# Reading the interface between a minibinder and sdpR

The starting design is a helical minibinder of 86 residues that sits against helices of its target, the transcriptional repressor sdpR. All structures and binding effects here are computed estimates, untested by experiment.

Target sequence: MQYKVKMNDVFKAMNDPVRREILKLLRQGDMTAGEISARFDMTAPSISHHLDKLKRAGLVTTIKKGQFVLYSINTTIINDLLEYILTLKK

Starting design: PSEADLEEIKRELVEEAAAATDDPLLKRFARQVARIYGEILEGQAHNDGMPLERLLALKDGYVFSVAFFFDLEEDREIIKEGMRQQ

Co-folded model of the target and the binder:
């Protein structure tokens, strides 16, 4: 049982403009941290920090492809989030 | 910020999130998400001791976060179908 990405952690991770933009980019295709960093005026360590927060919340995963690590949006978590909201009483 | 301030911010969050769309089903969804965000925001206010200005910035961020669910037509269709079943 994959349990439970705490939904509050997911919501908190989404409440940052850089992290929202990263998620929008990843909806269009997988990217390395370097490719993501190139889309922002930010250092690679700063982008890695945001990616770590997204990964800890379950919003992205990593895929090793040759020498590169690709970040991919976790569509399972997005669907779980939608189902959580759609079935919630509060 | 007072409890009255928090309640007003939570009401604003719900109203602003729902205003992002004209679709009645998406409005209902946006209100549900915004109420969840309001509870998270209230916890942040109580646990972190934030000034009102920072709470308003967080509220705005949560409002924009609702729009993430409406970016793709596929997601909008999933949401609308789910709301019809409620």
């Amino acid at each position: 049982m994959q349990y439970k990405v705490k939904m509050n952690d997911v919501f908190k991770a989404m409440n940052d403009p850089v992290r929202r933009e990263i998620l929008k980019l990843l909806r269009q295709g997988d990217m390395t941290a370097g490719e993501i960093s190139a889309r922002f005026d930010m250092t690679a360590p700063s982008i890695s920090h945001h990616l770590d927060k997204l990964k800890r919340a379950g919003l992205v995963t990593t895929i090793k492809k040759g020498q590169f690590v690709l970040y991919s949006i976790n569509t399972t978590i997005i669907n779980d989030l939608l189902e959580y909201i759609l079935t919630l009483k509060k | 910020p007072s409890e009255a301030d928090l309640e007003e911010i939570k009401r604003e969050l719900v109203e602003e999130a729902a205003a992002a769309t004209d679709d009645p089903l998406l409005k209902r969804f946006a209100r549900q998400v915004a109420r969840i965000y309001g509870e998270i925001l209230e916890g942040q206010a109580h646990n972190d001791g934030m000034p009102l200005e920072r709470l308003l910035a967080l509220k705005d961020g949560y409002v924009f976060s609702v729009a993430f669910f409406f970016d793709l037509e596929e997601d909008r269709e999933i949401i609308k179908e789910g709301m019809r079943q409620q």

The binder's second helix lays F29, V33 and I36 against a hydrophobic target patch that includes L82, I85, L86 and L88. From the third helix, F68 reaches target M14 and L23, and F69 covers target L81, L82 and I85. In the fourth, D75 forms a salt bridge with target R27.

## Step 1: F29S

In what direction, if any, does F29S move binding?

Prediction: Downward. Binder F29 rests on target L82, I85 and L86, whereas the serine cannot be placed reliably. A small polar group probably leaves this greasy surface uncovered. We keep the starting design.

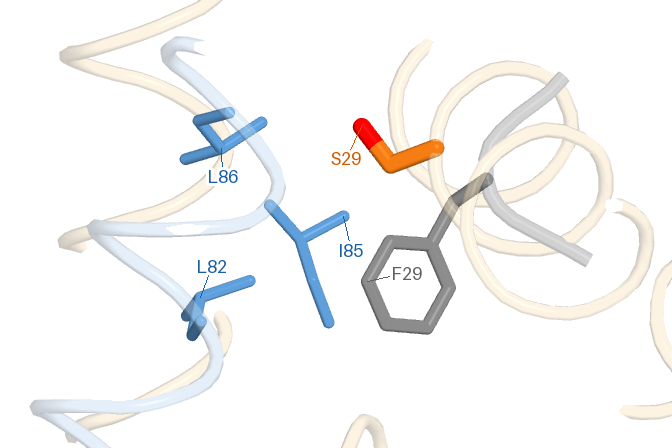
F29S near target L82, I85 and L86, with the old side chain gray, the new one orange and target residues blue. The close-ups each come from a single predicted structure, whose polar contacts are dashed; only those that persist from model to model count as bonds in the text.

## Step 2: I36R

With I36R, is binding tightened or loosened?

Prediction: Greatly tightened, by the look of it. The isoleucine touches target F11, Y84 and L88, and the arginine retains only L88. The pose shifts: binder I40 leaves the target, while F29 and V33 reach target K89. The gain may come from this reseating as a whole. This becomes the best design so far.

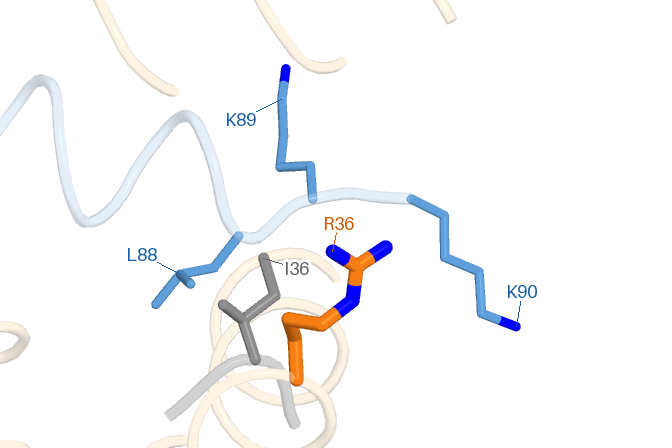
I36R near target L88, K89 and K90, with the old binder overlaid on the new pose.

## Step 3: F29D

Does F29D raise binding?

Prediction: It doesn't; it lowers it sharply. F29 now lies on target I85, L86 and K89, and the aspartate has no dependable placement. Burying a charge against hydrophobic side chains is probably costly. F29 stays.

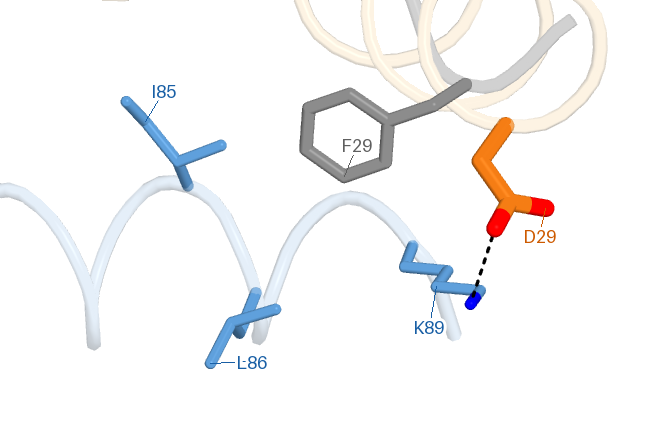
F29D beside target I85, L86 and K89.

## Step 4: V66R

Assume V66R is introduced. Is binding expected to drop?

Prediction: Yes, steeply. V66, in the binder's third helix, touches target I85, and with arginine the pose is uncertain. A long, charged side chain likely fits poorly in this nonpolar spot, so we keep valine.

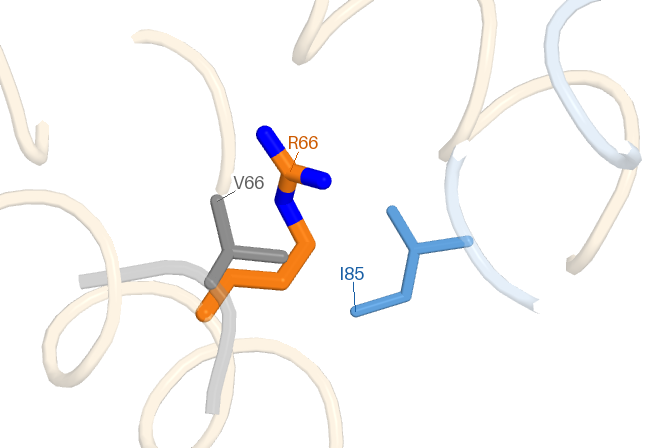
V66R beside target I85.

## Step 5: A57E/L72N/G82S

Does A57E/L72N/G82S help or hurt?

Prediction: It helps. Binder E57 grazes target K12 as well as N15, which alanine already brushes. Loop residue 72 still meets target R27, and binder residue 82 keeps its backbone hydrogen bond to target K89. Elsewhere, binder Y37 trades a hydrogen bond to target N8 for contact with L88. Attraction between glutamate and lysine may contribute, but no edit can take the credit alone. All three carry forward.

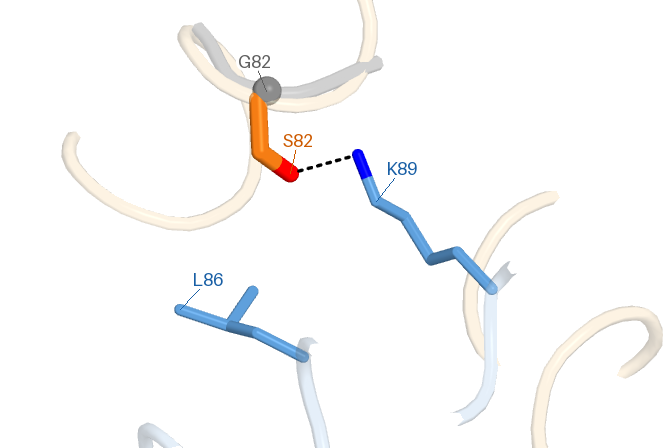
G82S beside target L86 and K89.

## Step 6: D75L

So if we introduce D75L, does binding go down?

Prediction: Yes, a long way. Aspartate pairs with target R27 and touches L82, while leucine only skims target I78 and L82. The lost salt bridge is the likeliest cause. D75 stays.

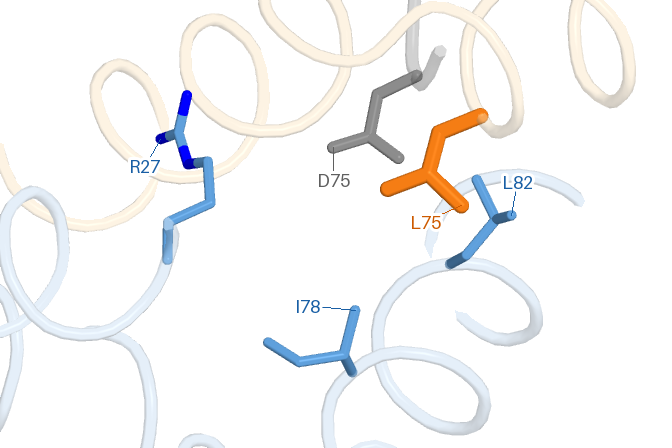
D75L beside target R27, I78 and L82.

## Step 7: F69W

Which way, if any, does F69W move binding?

Prediction: Far downward. Phenylalanine nestles among target I78, L81, L82 and I85. Tryptophan loses I78, binder V66 comes off target I85, and binder Y37 and Y62 come off target L88. The larger ring seems to disturb the surrounding fit, and we keep F69.

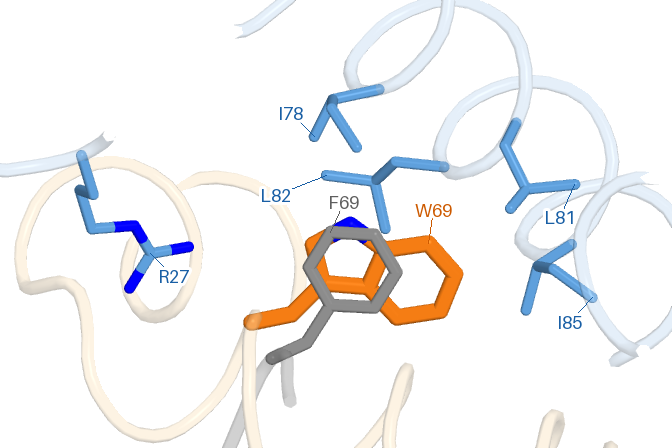
F69W among target R27, I78, L81, L82 and I85.

## Step 8: S65V

Does S65V tighten or loosen binding?

Prediction: It appears to loosen it. Serine touches target F11, and valine adds M14, L81 and I85. However, binder V66 and F69 both lose target I85, so the new contacts may displace more useful ones. S65 stays.

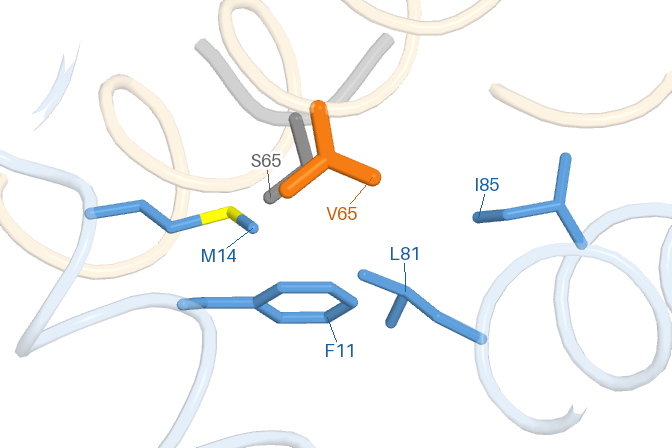
S65V among target F11, M14, L81 and I85.

## Step 9: R36Q/M50R/F69N

Would you say R36Q/M50R/F69N raises binding?

Prediction: It doesn't; it lowers it severely. Beforehand, R36 touches target L88, loop residue M50 grazes target N8, and F69 sits in the hydrophobic patch. None of the replacements can be positioned with confidence. Losing the phenylalanine is a plausible cause, though the effects cannot be separated. We drop all three edits.

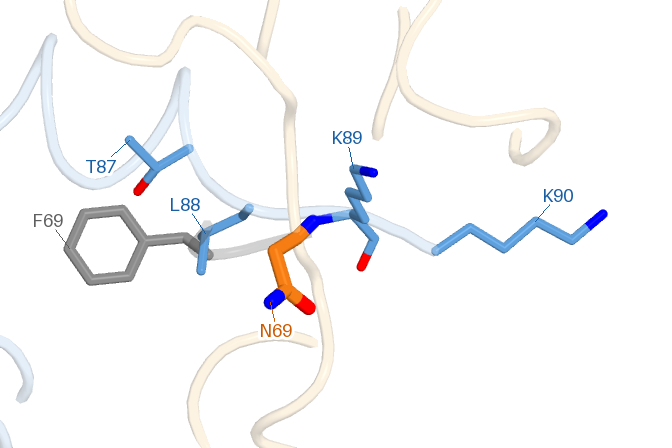
F69N with target T87, L88, K89 and K90, the old binder overlaid on the new pose.

## Step 10: E57D

Suppose we make E57D. Should binding drop?

Prediction: No, it stays about level. Glutamate lightly brushes target K12 and N15, while aspartate at this position has a backbone hydrogen bond to N15. Shortening the side chain seems to matter little here. The best design so far keeps E57.

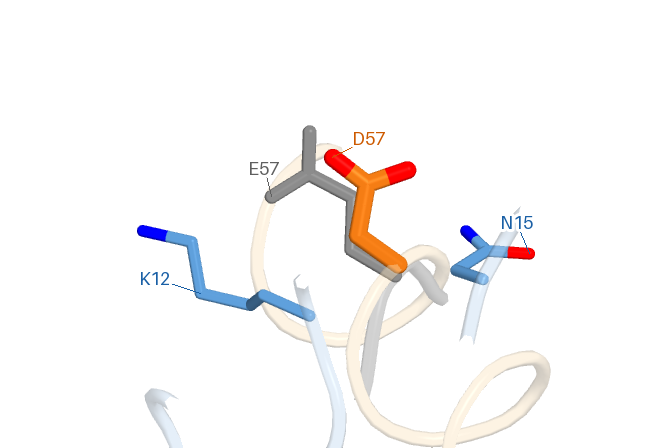
E57D beside target K12 and N15.

## Step 11: R54E

Does R54E help or hurt?

Prediction: It helps. R54, in the binder's third helix, puts a positive charge near the positive K12 of the target. Glutamate instead lies against that lysine and forms a salt bridge, probably turning repulsion into attraction. R54E joins the best design so far.

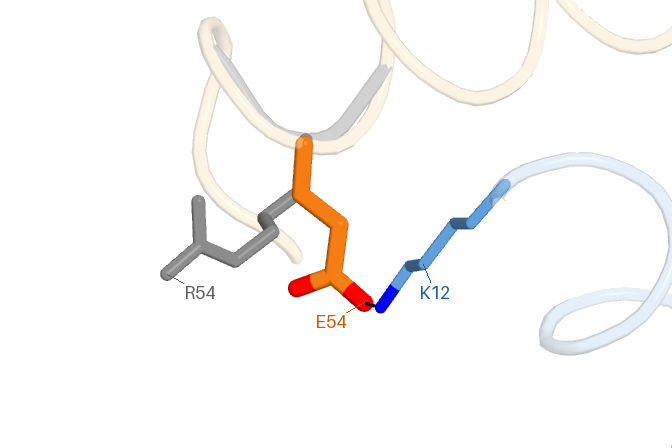
R54E beside target K12.

## Step 12: Y37R/L58K/F69V

If we introduce Y37R/L58K/F69V, does binding go down?

Prediction: Yes, it falls heavily. Binder residue 37 gives up target L88 and hydrogen-bonds to N8 and Y84. Binder residue 58 loses target K12 and only grazes N8, and valine at 69 no longer reaches target I78. The binder's E54 salt bridge also disappears. Any of these losses could contribute, and none of the edits is kept.

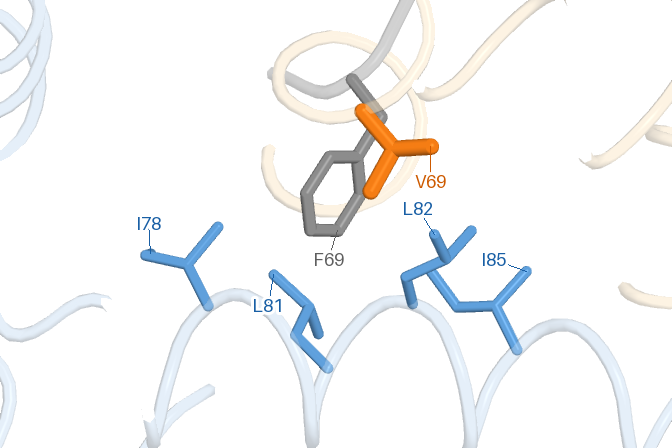
F69V among target I78, L81, L82 and I85.

## Step 13: E57H

In what direction, if any, does E57H move binding?

Prediction: No direction; it stays roughly put. Histidine keeps the glutamate's contact with target K12 and adds a hydrogen bond to N15. That bond may merely replace one with water. We keep E57.

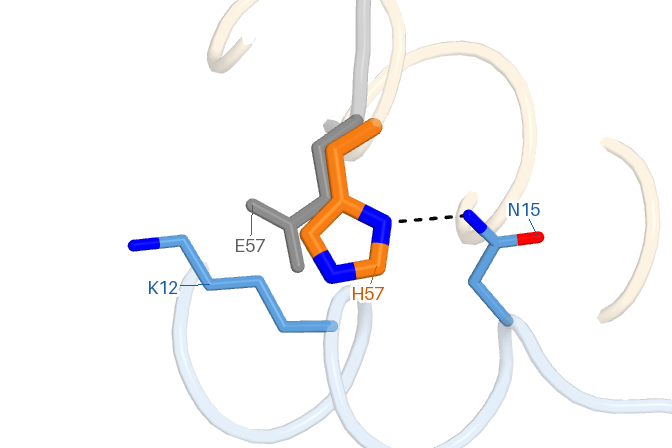
E57H beside target K12 and N15.

## Step 14: V33A

With V33A, is binding tightened or loosened?

Prediction: Seemingly neither. Valine touches target L88 and K89, and alanine only L88. Binder Q32 and S82 lose hydrogen bonds to K89, but binder Y62 gains target I85 and binder I79 gains target L86, perhaps compensating. V33 stays.

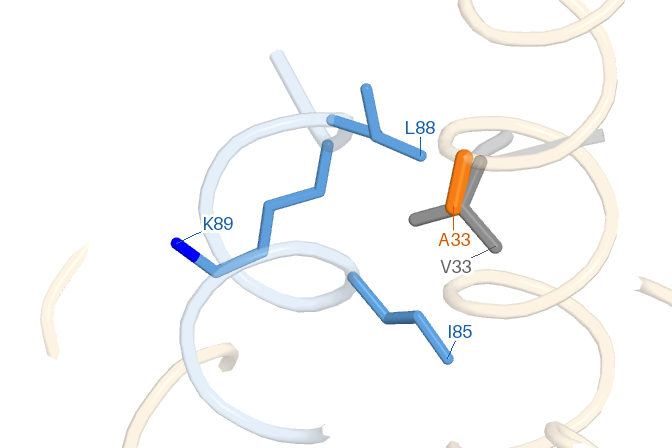
V33A beside target I85, L88 and K89.

## Step 15: F29R

Does F29R raise binding?

Prediction: It doesn't; it lowers it. Arginine exchanges the ring's contacts with target I85, L86 and K89 for a hydrogen bond to the L86 backbone. As with serine and aspartate, a polar group seems a poor substitute for hydrophobic cover. We keep F29.

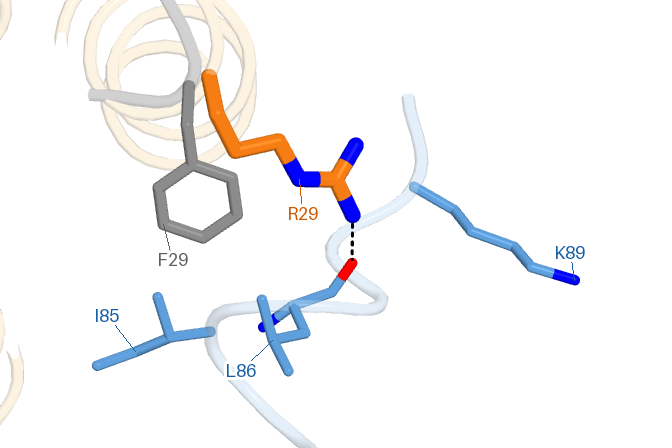
F29R beside target I85, L86 and K89.

## Step 16: F64G

Assume F64G is introduced. Is binding expected to drop?

Prediction: No, it rises. F64, in the binder's third helix, leans on target R20, whereas glycine scarcely reaches target M14 and R20. Binder D71 gains contact with target K24. Removing the ring may let the helix settle better, although the contacts explain the gain only partly. F64G carries forward.

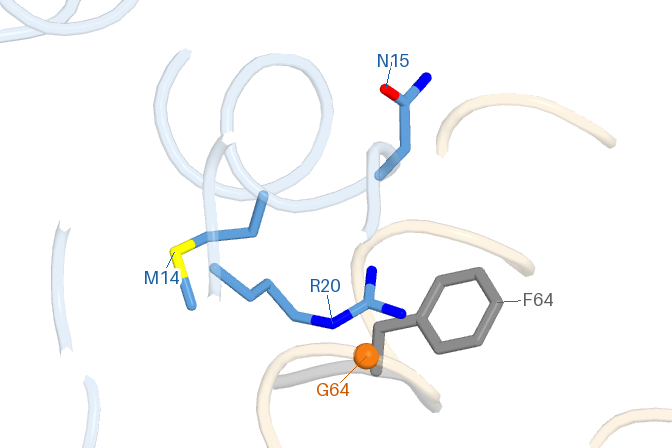
F64G beside target M14, N15 and R20.

## Step 17: Y37H

Does Y37H help or hurt?

Prediction: Neither. Both rings lie against target F11, Y84 and L88, and histidine adds a hydrogen bond to Y84. The preserved packing probably explains the similar result. Y37 stays.

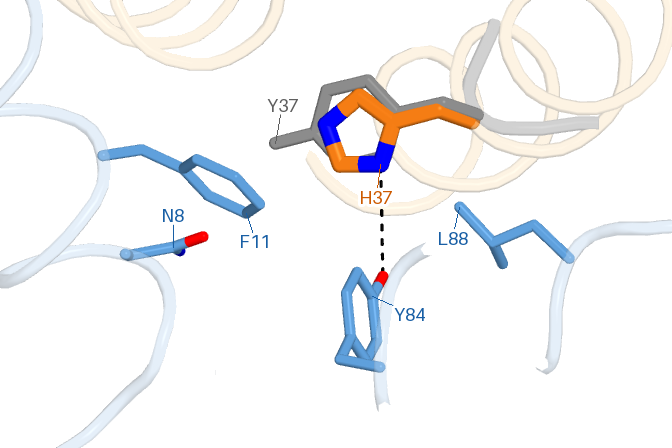
Y37H among target N8, F11, Y84 and L88.

## What this target wants

The best design overall carries I36R/R54E/A57E/F64G/L72N/G82S. Its interface is modelled with confidence, and it is predicted to bind far better than the start.

Final design: PSEADLEEIKRELVEEAAAATDDPLLKRFARQVARRYGEILEGQAHNDGMPLEELLELKDGYVGSVAFFFDNEEDREIIKESMRQQ

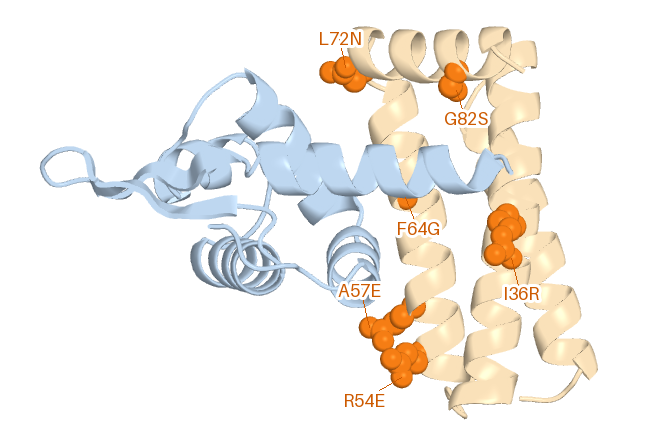
The final complex, with the target pale blue, the binder pale orange and side chains that differ from the start as orange spheres.

The predictions favor hydrophobic cover for the target helix running from I78 to L88, supplied by phenylalanines at binder positions 29 and 69 and valine at 66. Binder F68 extends this surface toward target M14 and L23, though it is never varied. Around that core, they favor acidic side chains facing basic ones: binder E54 opposite target K12, and binder D75 opposite target R27. They also prefer arginine to isoleucine at binder position 36 and glycine to phenylalanine at 64. Binder position 33 tolerates alanine, 37 another ring, and 57 several polar residues.

The models argue against polar or charged replacements in the core, extra bulk at binder positions 65 and 69, a positive charge at 54, and loss of the salt bridge to target R27. An added contact or hydrogen bond does not by itself improve predicted binding, so check what the neighboring residues give up in exchange.